The starting design is an 85-residue minibinder that lays its first two helices against the AsnC/Lrp ligand binding domain-containing protein, a transcription regulator from the PVC group. Every structure and binding outcome here comes from computation, with nothing measured.

Target sequence: MDPLLQVLKARARESVDDLAALLNVTPDEVRTRMADYERRGVIRGYRAVLDEDEAAENKVVAIIEVKVTPEREGGFNHIAHRVCRFPEVVSAYLVSGQADLLLFIEGTDLRTVARFVSEKLSVIPGVTATATSFMLKTYKSHGFLMDAPDERERLSVSP

Starting design: GLTPADPELIKQAQGIFEVMKRASAKLINRIMRKFSRSFKEDPLARELLERFLRSARASDSPQERQSFKDVMKAAKKLGIKLKVN

A model of the two together, with the target as the first chain:
């Protein structure tokens, strides 16, 4: 993988000058390569990875396992594309295992999530079963620890 | 009255309560804070919480009775008004 993309996966807030110095290239090369990746859709966007407790977010996140009966011509894509149009859906994955799709949705409360499942998701032709779980506590997200070990565990690391 | 969302909400709330039966005070505080809007603003969600609390108070399990105390304390801090006699 291009070292520029590798760095951006971990530290997307670095300045162009800092990226150039780190990669031993010119700032103009960094700008050109980043603009090219954005134009081609290799980079789809940039976002902060937040600690939900420290950021005081007022939302709930549900994880929904979806079982589908794929149609001969569309396979899973027809249902997945339809689901992705809902603004509540922040992530959708085709997965192996007992379920076929794994969705992450955001809502303000239990009823908002329940309405999404009963009124929007379950009514899609081909959706045969759903199972909903809530994200109650995040320990690690996108490689960032959200729940670090307490001070007692620091003794396992050399000072 | 019943809406298509009510059976789903009931199932979802029951799942949360099953976790709270086994949760520490810290985790209970987090869960209650996360769903405080639901318990304040949704009469069905609040009624379900009240039923859970009555069951936990009457439970033979000391852990579930402790969960009752921890949830009641969290609800008070969050301003969730509950009818649990």
């Amino acid at each position: 993988m291009d070292p520029l993309l590798q760095v951006l996966k971990a530290r997307a807030r670095e300045s162009v000058d800092d990226l150039a110095a780190l990669l031993n290239v010119t700032p103009d090369e960094v700008r050109t390569r980043m603009a090219d990746y954005e134009r081609r859709g290799v980079i789809r966007g940039y976002r902060a990875v937040l600690d939900e407790d420290e950021a005081a977010e007022n939302k709930v996140v549900a994880i929904i396992e979806v079982k589908v009966t794929p149609e001969r011509e569309g396979g899973f894509n027809h249902i997945a594309h339809r689901v992705c149009r809902f603004p509540e859906v922040v992530s959708a994955y085709l997965v192996s295992g007992q379920a076929d799709l794994l969705l992450f949705i955001e809502g303000t409360d239990l009823r908002t999530v329940a309405r999404f499942v009963s009124e929007k998701l379950s009514v899609i032709p081909g959706v045969t079963a759903t199972a909903t779980s809530f994200m109650l506590k995040t320990y690690k997200s996108h490689g960032f620890l959200m729940d670090a070990p307490d001070e007692r565990e620091r003794l396992s690391v050399s000072p | 009255g019943l809406t298509p969302a009510d059976p789903e909400l009931i199932k979802q709330a029951q799942g949360i309560f099953e976790v709270m039966k086994r949760a520490s005070a810290k985790l209970i505080n987090r869960i209650m804070r996360k769903f405080s809007r639901s318990f304040k603003e949704d009469p069905l969600a609040r009624e379900l919480l009240e039923r859970f609390l009555r069951s936990a108070r009457a439970s033979d399990s000391p852990q579930e009775r402790q969960s009752f105390k921890d949830v009641m304390k969290a609800a008070k801090k969050l301003g969730i008004k509950l009818k649990v006699n």

The binder's first helix runs along the target's helix from L110 to V117 and the neighbouring strand residues T132 and F134. From the binder's second helix, F35 rests among target V60, L110, F134 and L136. Salt bridges flank this nonpolar centre: binder D6 and D42 pair with target R111, binder R30 with target D53, and binder K34 with target E52.

Each candidate is built from the best design so far and compared with it. Residues below belong to the binder unless marked as the target's.

If we introduce S38K and L44K, should we expect the binder to improve?

Result: No, expect a steep decline, with no reliable binding position found. S38, in the second helix, hydrogen-bonds to the backbone of target L110, while L44, in the third, only grazes target R111. Lysine may be too long for the first site or unwelcome beside the arginine. Both replacements are dropped.

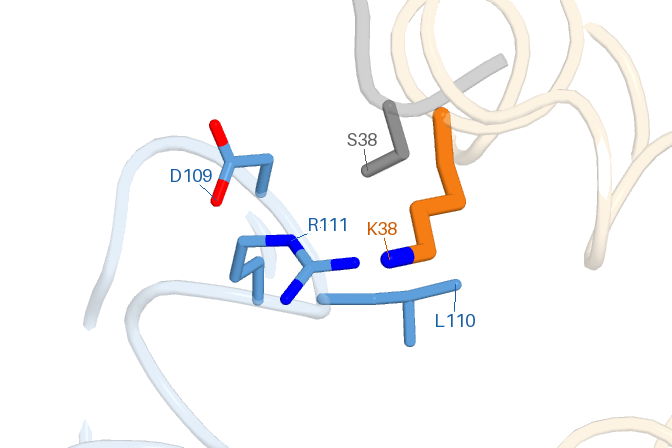
S38K beside target D109, L110 and R111, with the old side chain in gray, the new in orange and the target's residues in blue. The close-ups each come from a single predicted structure, whose polar contacts are dashed; a bond that most other predictions lack is treated as absent in the text.

Are A5K, E8D and Q12K, all in the first helix, worth making?

Result: Probably not; binding is predicted to fall. The binder shifts, and K5 leaves target A114 and R115 for the backbone of target S122 and V127. The shorter D8 loses E8's hold on target A114, V117 and T132, and K12 only brushes target T132 and F134. New contacts from L2 apparently cannot offset this, or the loss of D6's salt bridge and L9's packing. The starting design stays.

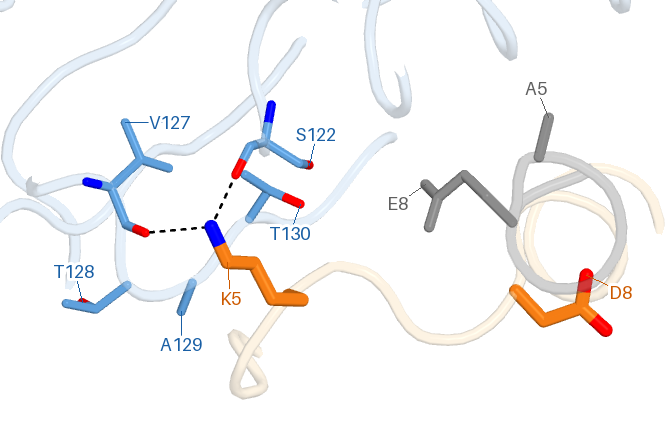
A5K and E8D near target S122, V127 and T130, with the old binder laid onto the new pose.

Do Q12W, R33K and F35W give the binder better predicted affinity?

Result: No, predicted affinity is far poorer, and no convincing complex forms. Q12 and F35 both lie against target F134, whereas R33 hardly reaches target D53. Two tryptophans could overcrowd the centre, though no single replacement can be blamed. None is kept.

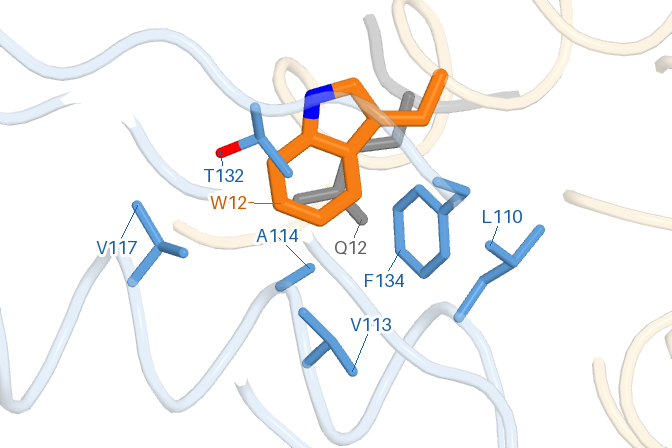
Q12W among target L110, V113, A114, V117, T132 and F134.

A colleague asks whether D6I, E8D, R30F and F35D are expected to weaken or strengthen binding. What would you say?

Result: Binding is predicted to weaken greatly, and the binder's placement becomes uncertain. The set removes the charges that pair with target R111 and D53, shortens E8, and puts a carboxylate where F35 meets nonpolar side chains. Any of these could be costly, and all are discarded.

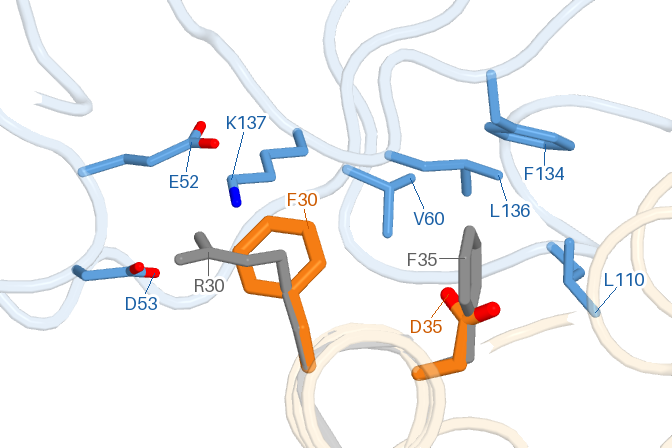
R30F and F35D near target D53, L110, F134 and L136, with the variant laid onto the earlier design's pose.

After A5S and Q12F, how well does the binder bind?

Result: Better than before, the prediction says. S5 keeps alanine's packing on target A114 and R115 and adds a hydrogen bond to target R111. F12 retains glutamine's contacts with target A114, T132 and F134 and also reaches target L110 and V113, a patch that plausibly suits a nonpolar ring. Despite some losses, including E8's hydrogen bond to target T132, the pair is carried forward.

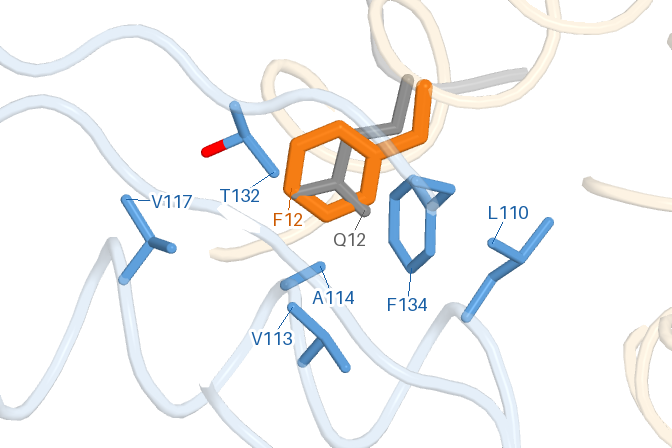
Q12F against target L110, V113, A114, T132 and F134.

Should we expect an improvement from R33H and D42L?

Result: No, expect a decline. In the best design so far, R33 forms a salt bridge with target D53, and D42, in the loop after the second helix, forms one with target R111. H33 makes no lasting contact, and L42 merely leans on target D109 and R111. Packing seems a poor trade for paired charges, and neither replacement stays.

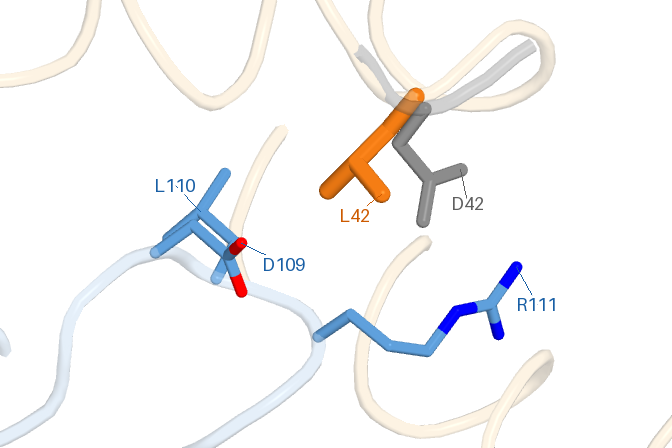
D42L beside target D109, L110 and R111.

Is S5E worth a try?

Result: Not for binding; no real change is expected. Glutamate exchanges serine's hydrogen bond for salt bridges with target R111 and R115, but also comes close to target E119. Repulsion there may cancel the benefit. S5 remains.

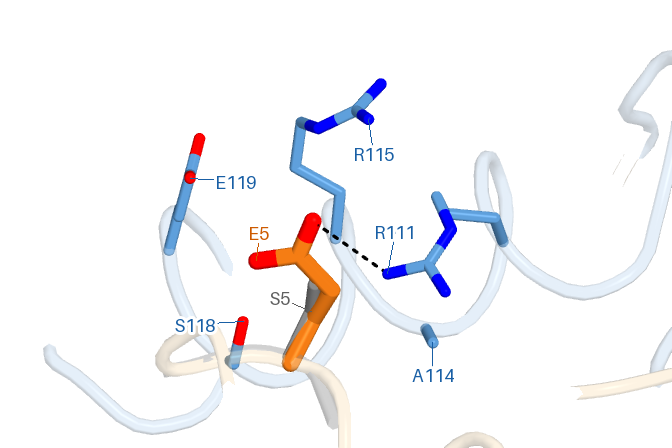
S5E near target R111, R115 and E119.

Does A13L raise predicted affinity above that of the best design so far?

Result: Yes, better affinity is predicted. Alanine at this first-helix position makes no steady contact, while leucine reaches target L110. Covering more of that nonpolar side chain probably explains the gain, even though L9 loses touch with target R111. L13 is adopted.

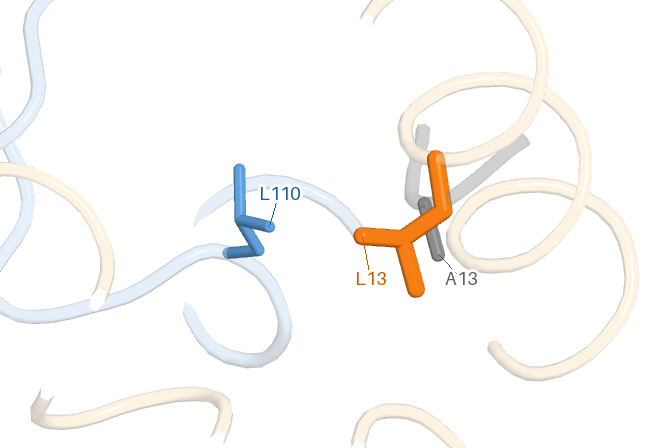
A13L next to target L110.

A colleague wonders which is expected to bind more strongly, the F12H variant or the best design so far. What is your view?

Result: The best design so far, by a wide predicted margin. Histidine still touches target A114, T132 and F134 but loses target V113. Its smaller, more polar ring appears ill suited to this patch, so F12 stays.

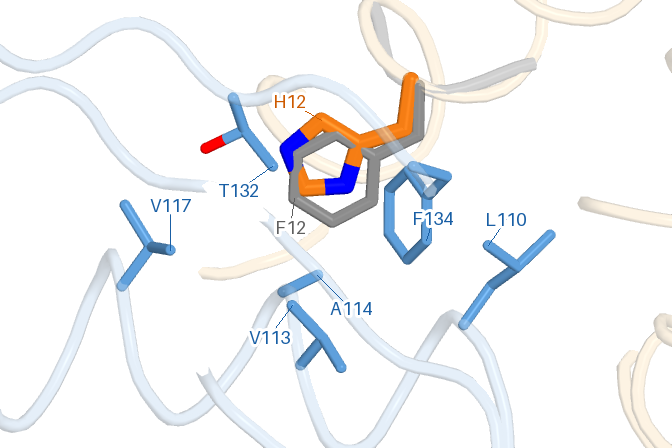
F12H among target V113, A114, T132 and F134.

How does the binder fare after A25K, L27M, E41Q and S61D?

Result: It is predicted to bind better than before. In the second helix, Q41 removes a negative charge close to target D109, and M27 lies on target K137 just as leucine does. Positions 25 and 61 make no steady contact either way. Relief of repulsion is a reasonable explanation, but it is not tested alone. All four go forward.

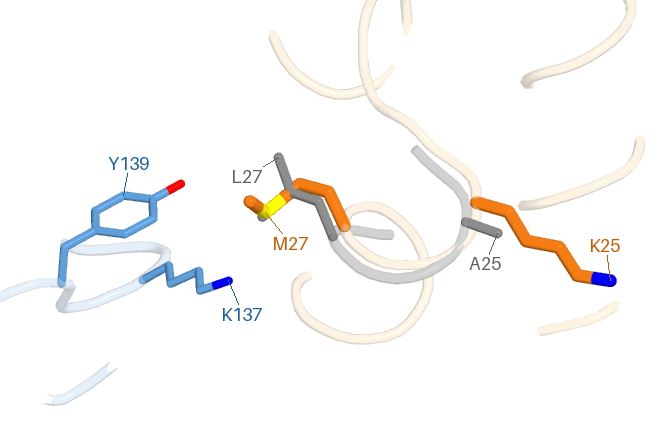
L27M and A25K, shown with target K137 and Y139.

If we introduce E8F, K34M and Q41N, should the binder improve?

Result: No, expect a large decline. F8 adds target S118 to the packing on target A114 and V117. However, M34 gives up lysine's salt bridge with target E52 and its contact with target M135, keeping only target L136, and N41 loses a faint touch on target D109. The missing charge pair may be responsible, though the replacements are not separated. The set is rejected.

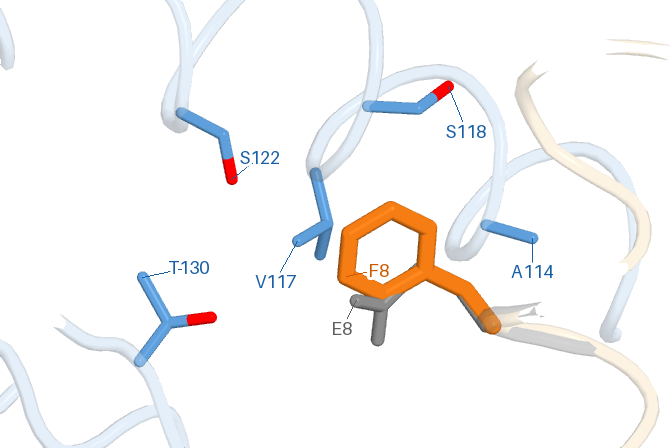
E8F near target A114, V117 and S118.

Would S5A with F12Q be worthwhile?

Result: Probably not; binding is predicted to fall sharply. Restoring these starting residues costs the hydrogen bond to target R111 and the ring's packing on target V113 and T132. E8 regains its hydrogen bond to target T132, which seems too little compensation. S5 and F12 are retained.

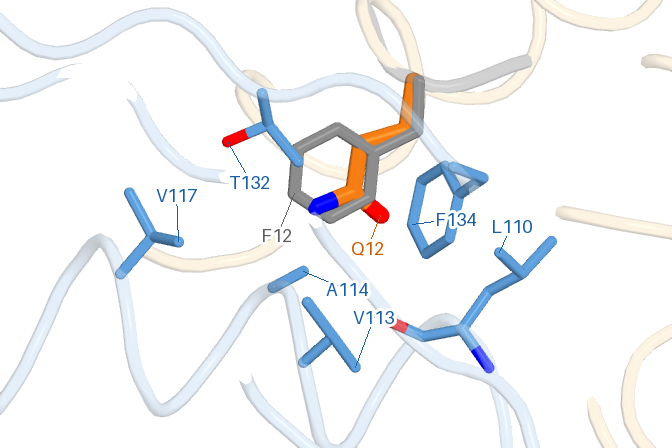
F12Q facing target V113, A114, T132 and F134.

Does K26R give better predicted affinity?

Result: No, predicted affinity is about equal. This second-helix position keeps its positive charge, and neither side chain engages the target steadily. K26 stays.

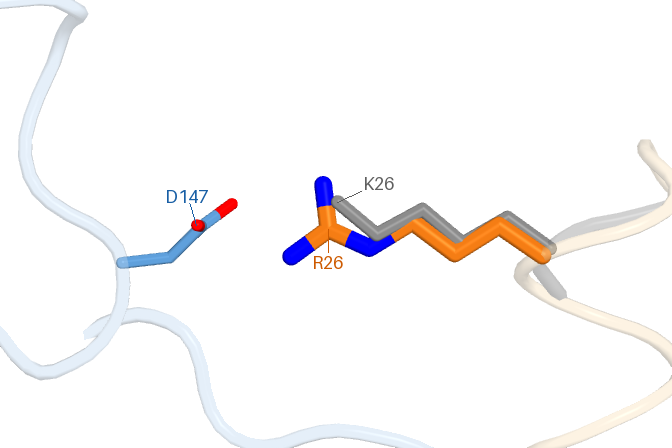
K26R, shown with target D147.

A colleague is unsure whether F12W tightens or loosens modelled binding. Which would you expect?

Result: It is predicted to loosen binding greatly. Tryptophan keeps phenylalanine's contacts and adds target V117, while T3 gains a hydrogen bond to target R111. But E8 comes away from target A114 and V117, and R30 loses a salt bridge it has been making with target E52. The larger ring may disturb how the helices sit. F12 is kept.

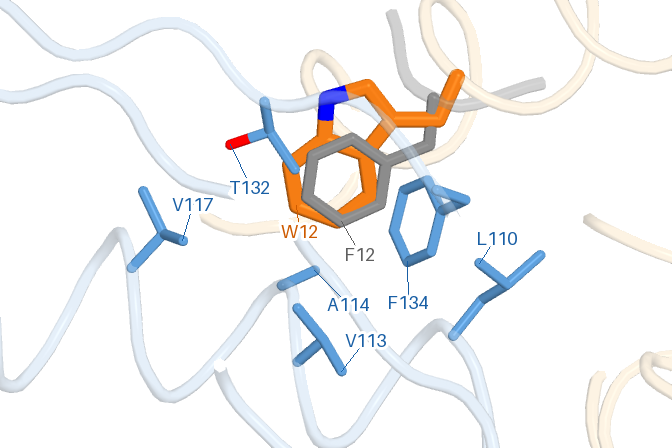
F12W among target V113, A114, V117, T132 and F134.

With F12D and R30H in place, how well does the binder bind?

Result: It is expected to bind less well than before. D12 loses target V113 and A114 and brings charge to a largely nonpolar patch. H30 trades arginine's salt bridges with target E52 and D53 for hydrogen bonds to target D53 and the backbone of target L136, and avoids like-charge repulsion with target K137. K34 switches from target E52 to D53. The contacts do not settle why this decline is milder than with F12H. Neither replacement is kept.

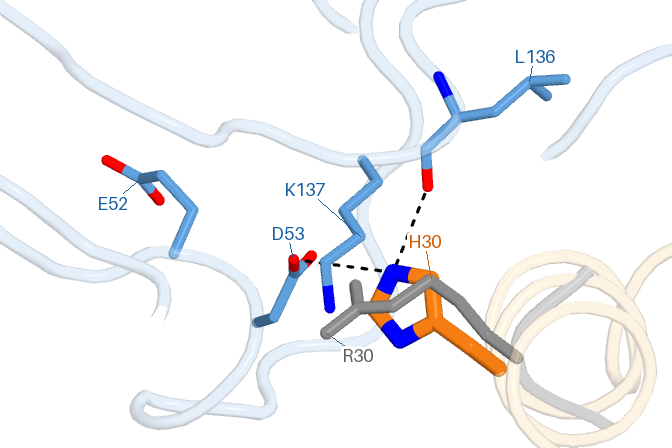
R30H near target E52, D53, L136 and K137.

Should we expect D6Q, F35Y, R37K and S38V to improve the binder?

Result: No, expect a severe decline, with no dependable bound arrangement. Q6 cannot form a salt bridge with target R111, and Y35 brings a hydroxyl into nonpolar surroundings. K37 alters the side chain that hydrogen-bonds to the backbone of target T108, and V38 lacks serine's hydroxyl for bonding to the backbone of target L110. The cause could lie in any of them, and all are dropped.

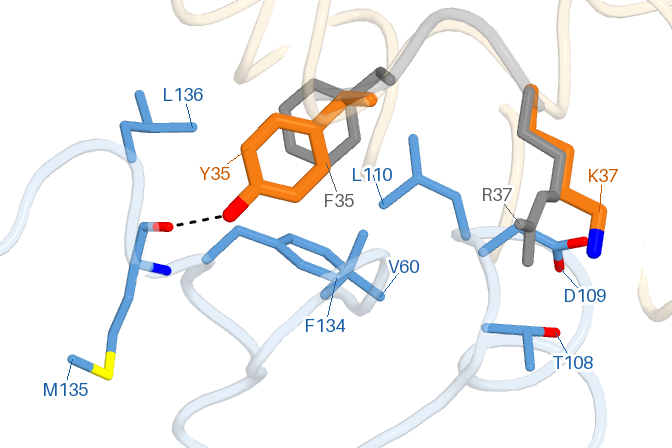
F35Y and R37K near target V60, T108, L110, F134 and L136.

Is it worth making A56L, R57K and A58K?

Result: Not for binding; little change is expected. These third-helix positions stay clear of the target before and after, and the replacements are left out.

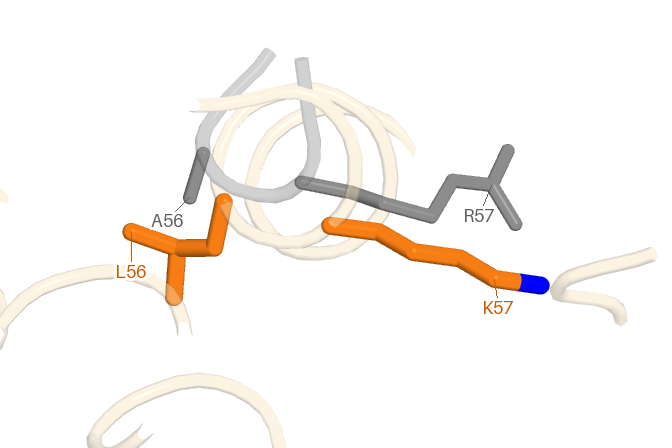
A56L and R57K, with no target residue close enough to draw.

Do P7K, P43K and M72L give better predicted affinity than the best design so far?

Result: Yes, affinity is predicted to improve. None of these positions, in the first, third and fourth helices, holds a contact with the target before or after, so the contacts offer no explanation. Removing prolines might steady the helices, but that is conjecture. All three are kept.

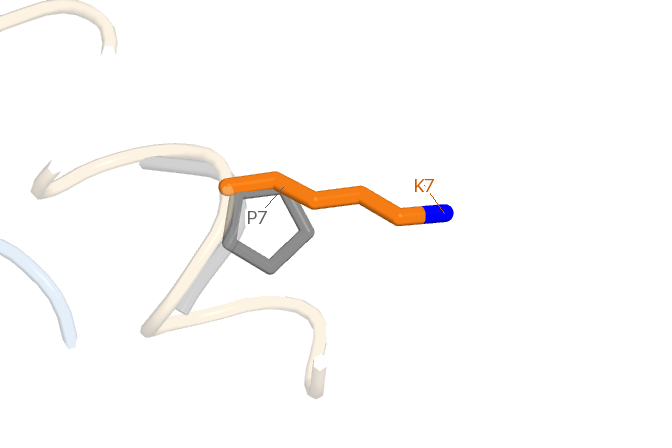
P7K, with no target residue close enough to draw.

That candidate is the best overall and is predicted to bind far better than the start, through a confidently modelled interface. It carries A5S, P7K, Q12F, A13L, A25K, L27M, E41Q, P43K, S61D and M72L.

Final design: GLTPSDKELIKFLQGIFEVMKRASKKMINRIMRKFSRSFKQDKLARELLERFLRSARASDDPQERQSFKDVLKAAKKLGIKLKVN

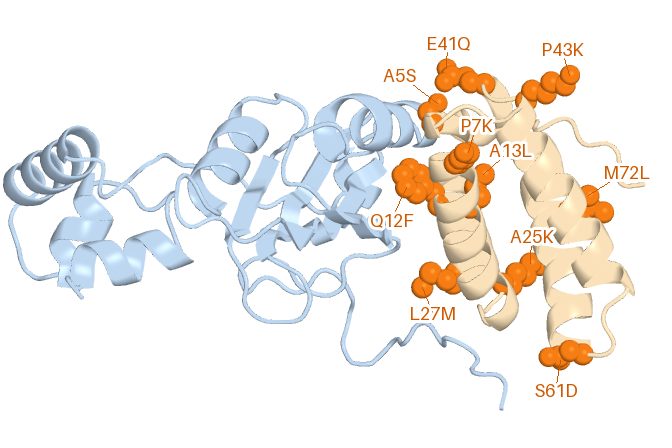
The whole final complex, with the target in pale blue, the binder in pale orange and side chains that differ from the start as orange spheres.

The predictions favor a nonpolar centre of well-matched size. Position 12 does best with phenylalanine against target V113, A114, T132 and F134; both the more polar histidine and the bulkier tryptophan fare much worse. Leucine at 13 joins L9 and I16 on target L110, while V19, I31 and F35 cover target L136. F35 and the small, hydrogen-bonding S38 look worth preserving, although they are only ever changed alongside other residues.

Around that centre, the predictions favor complementary charges: acidic residues at 6 and 42 for target R111, and basic ones at 30 and 34 for target D53 and E52. Position 5 accepts serine or glutamate, and a neutral residue at 41 may help beside target D109. Avoid crowding the centre, placing charge within it, or giving up the flanking salt bridges for nonpolar contact.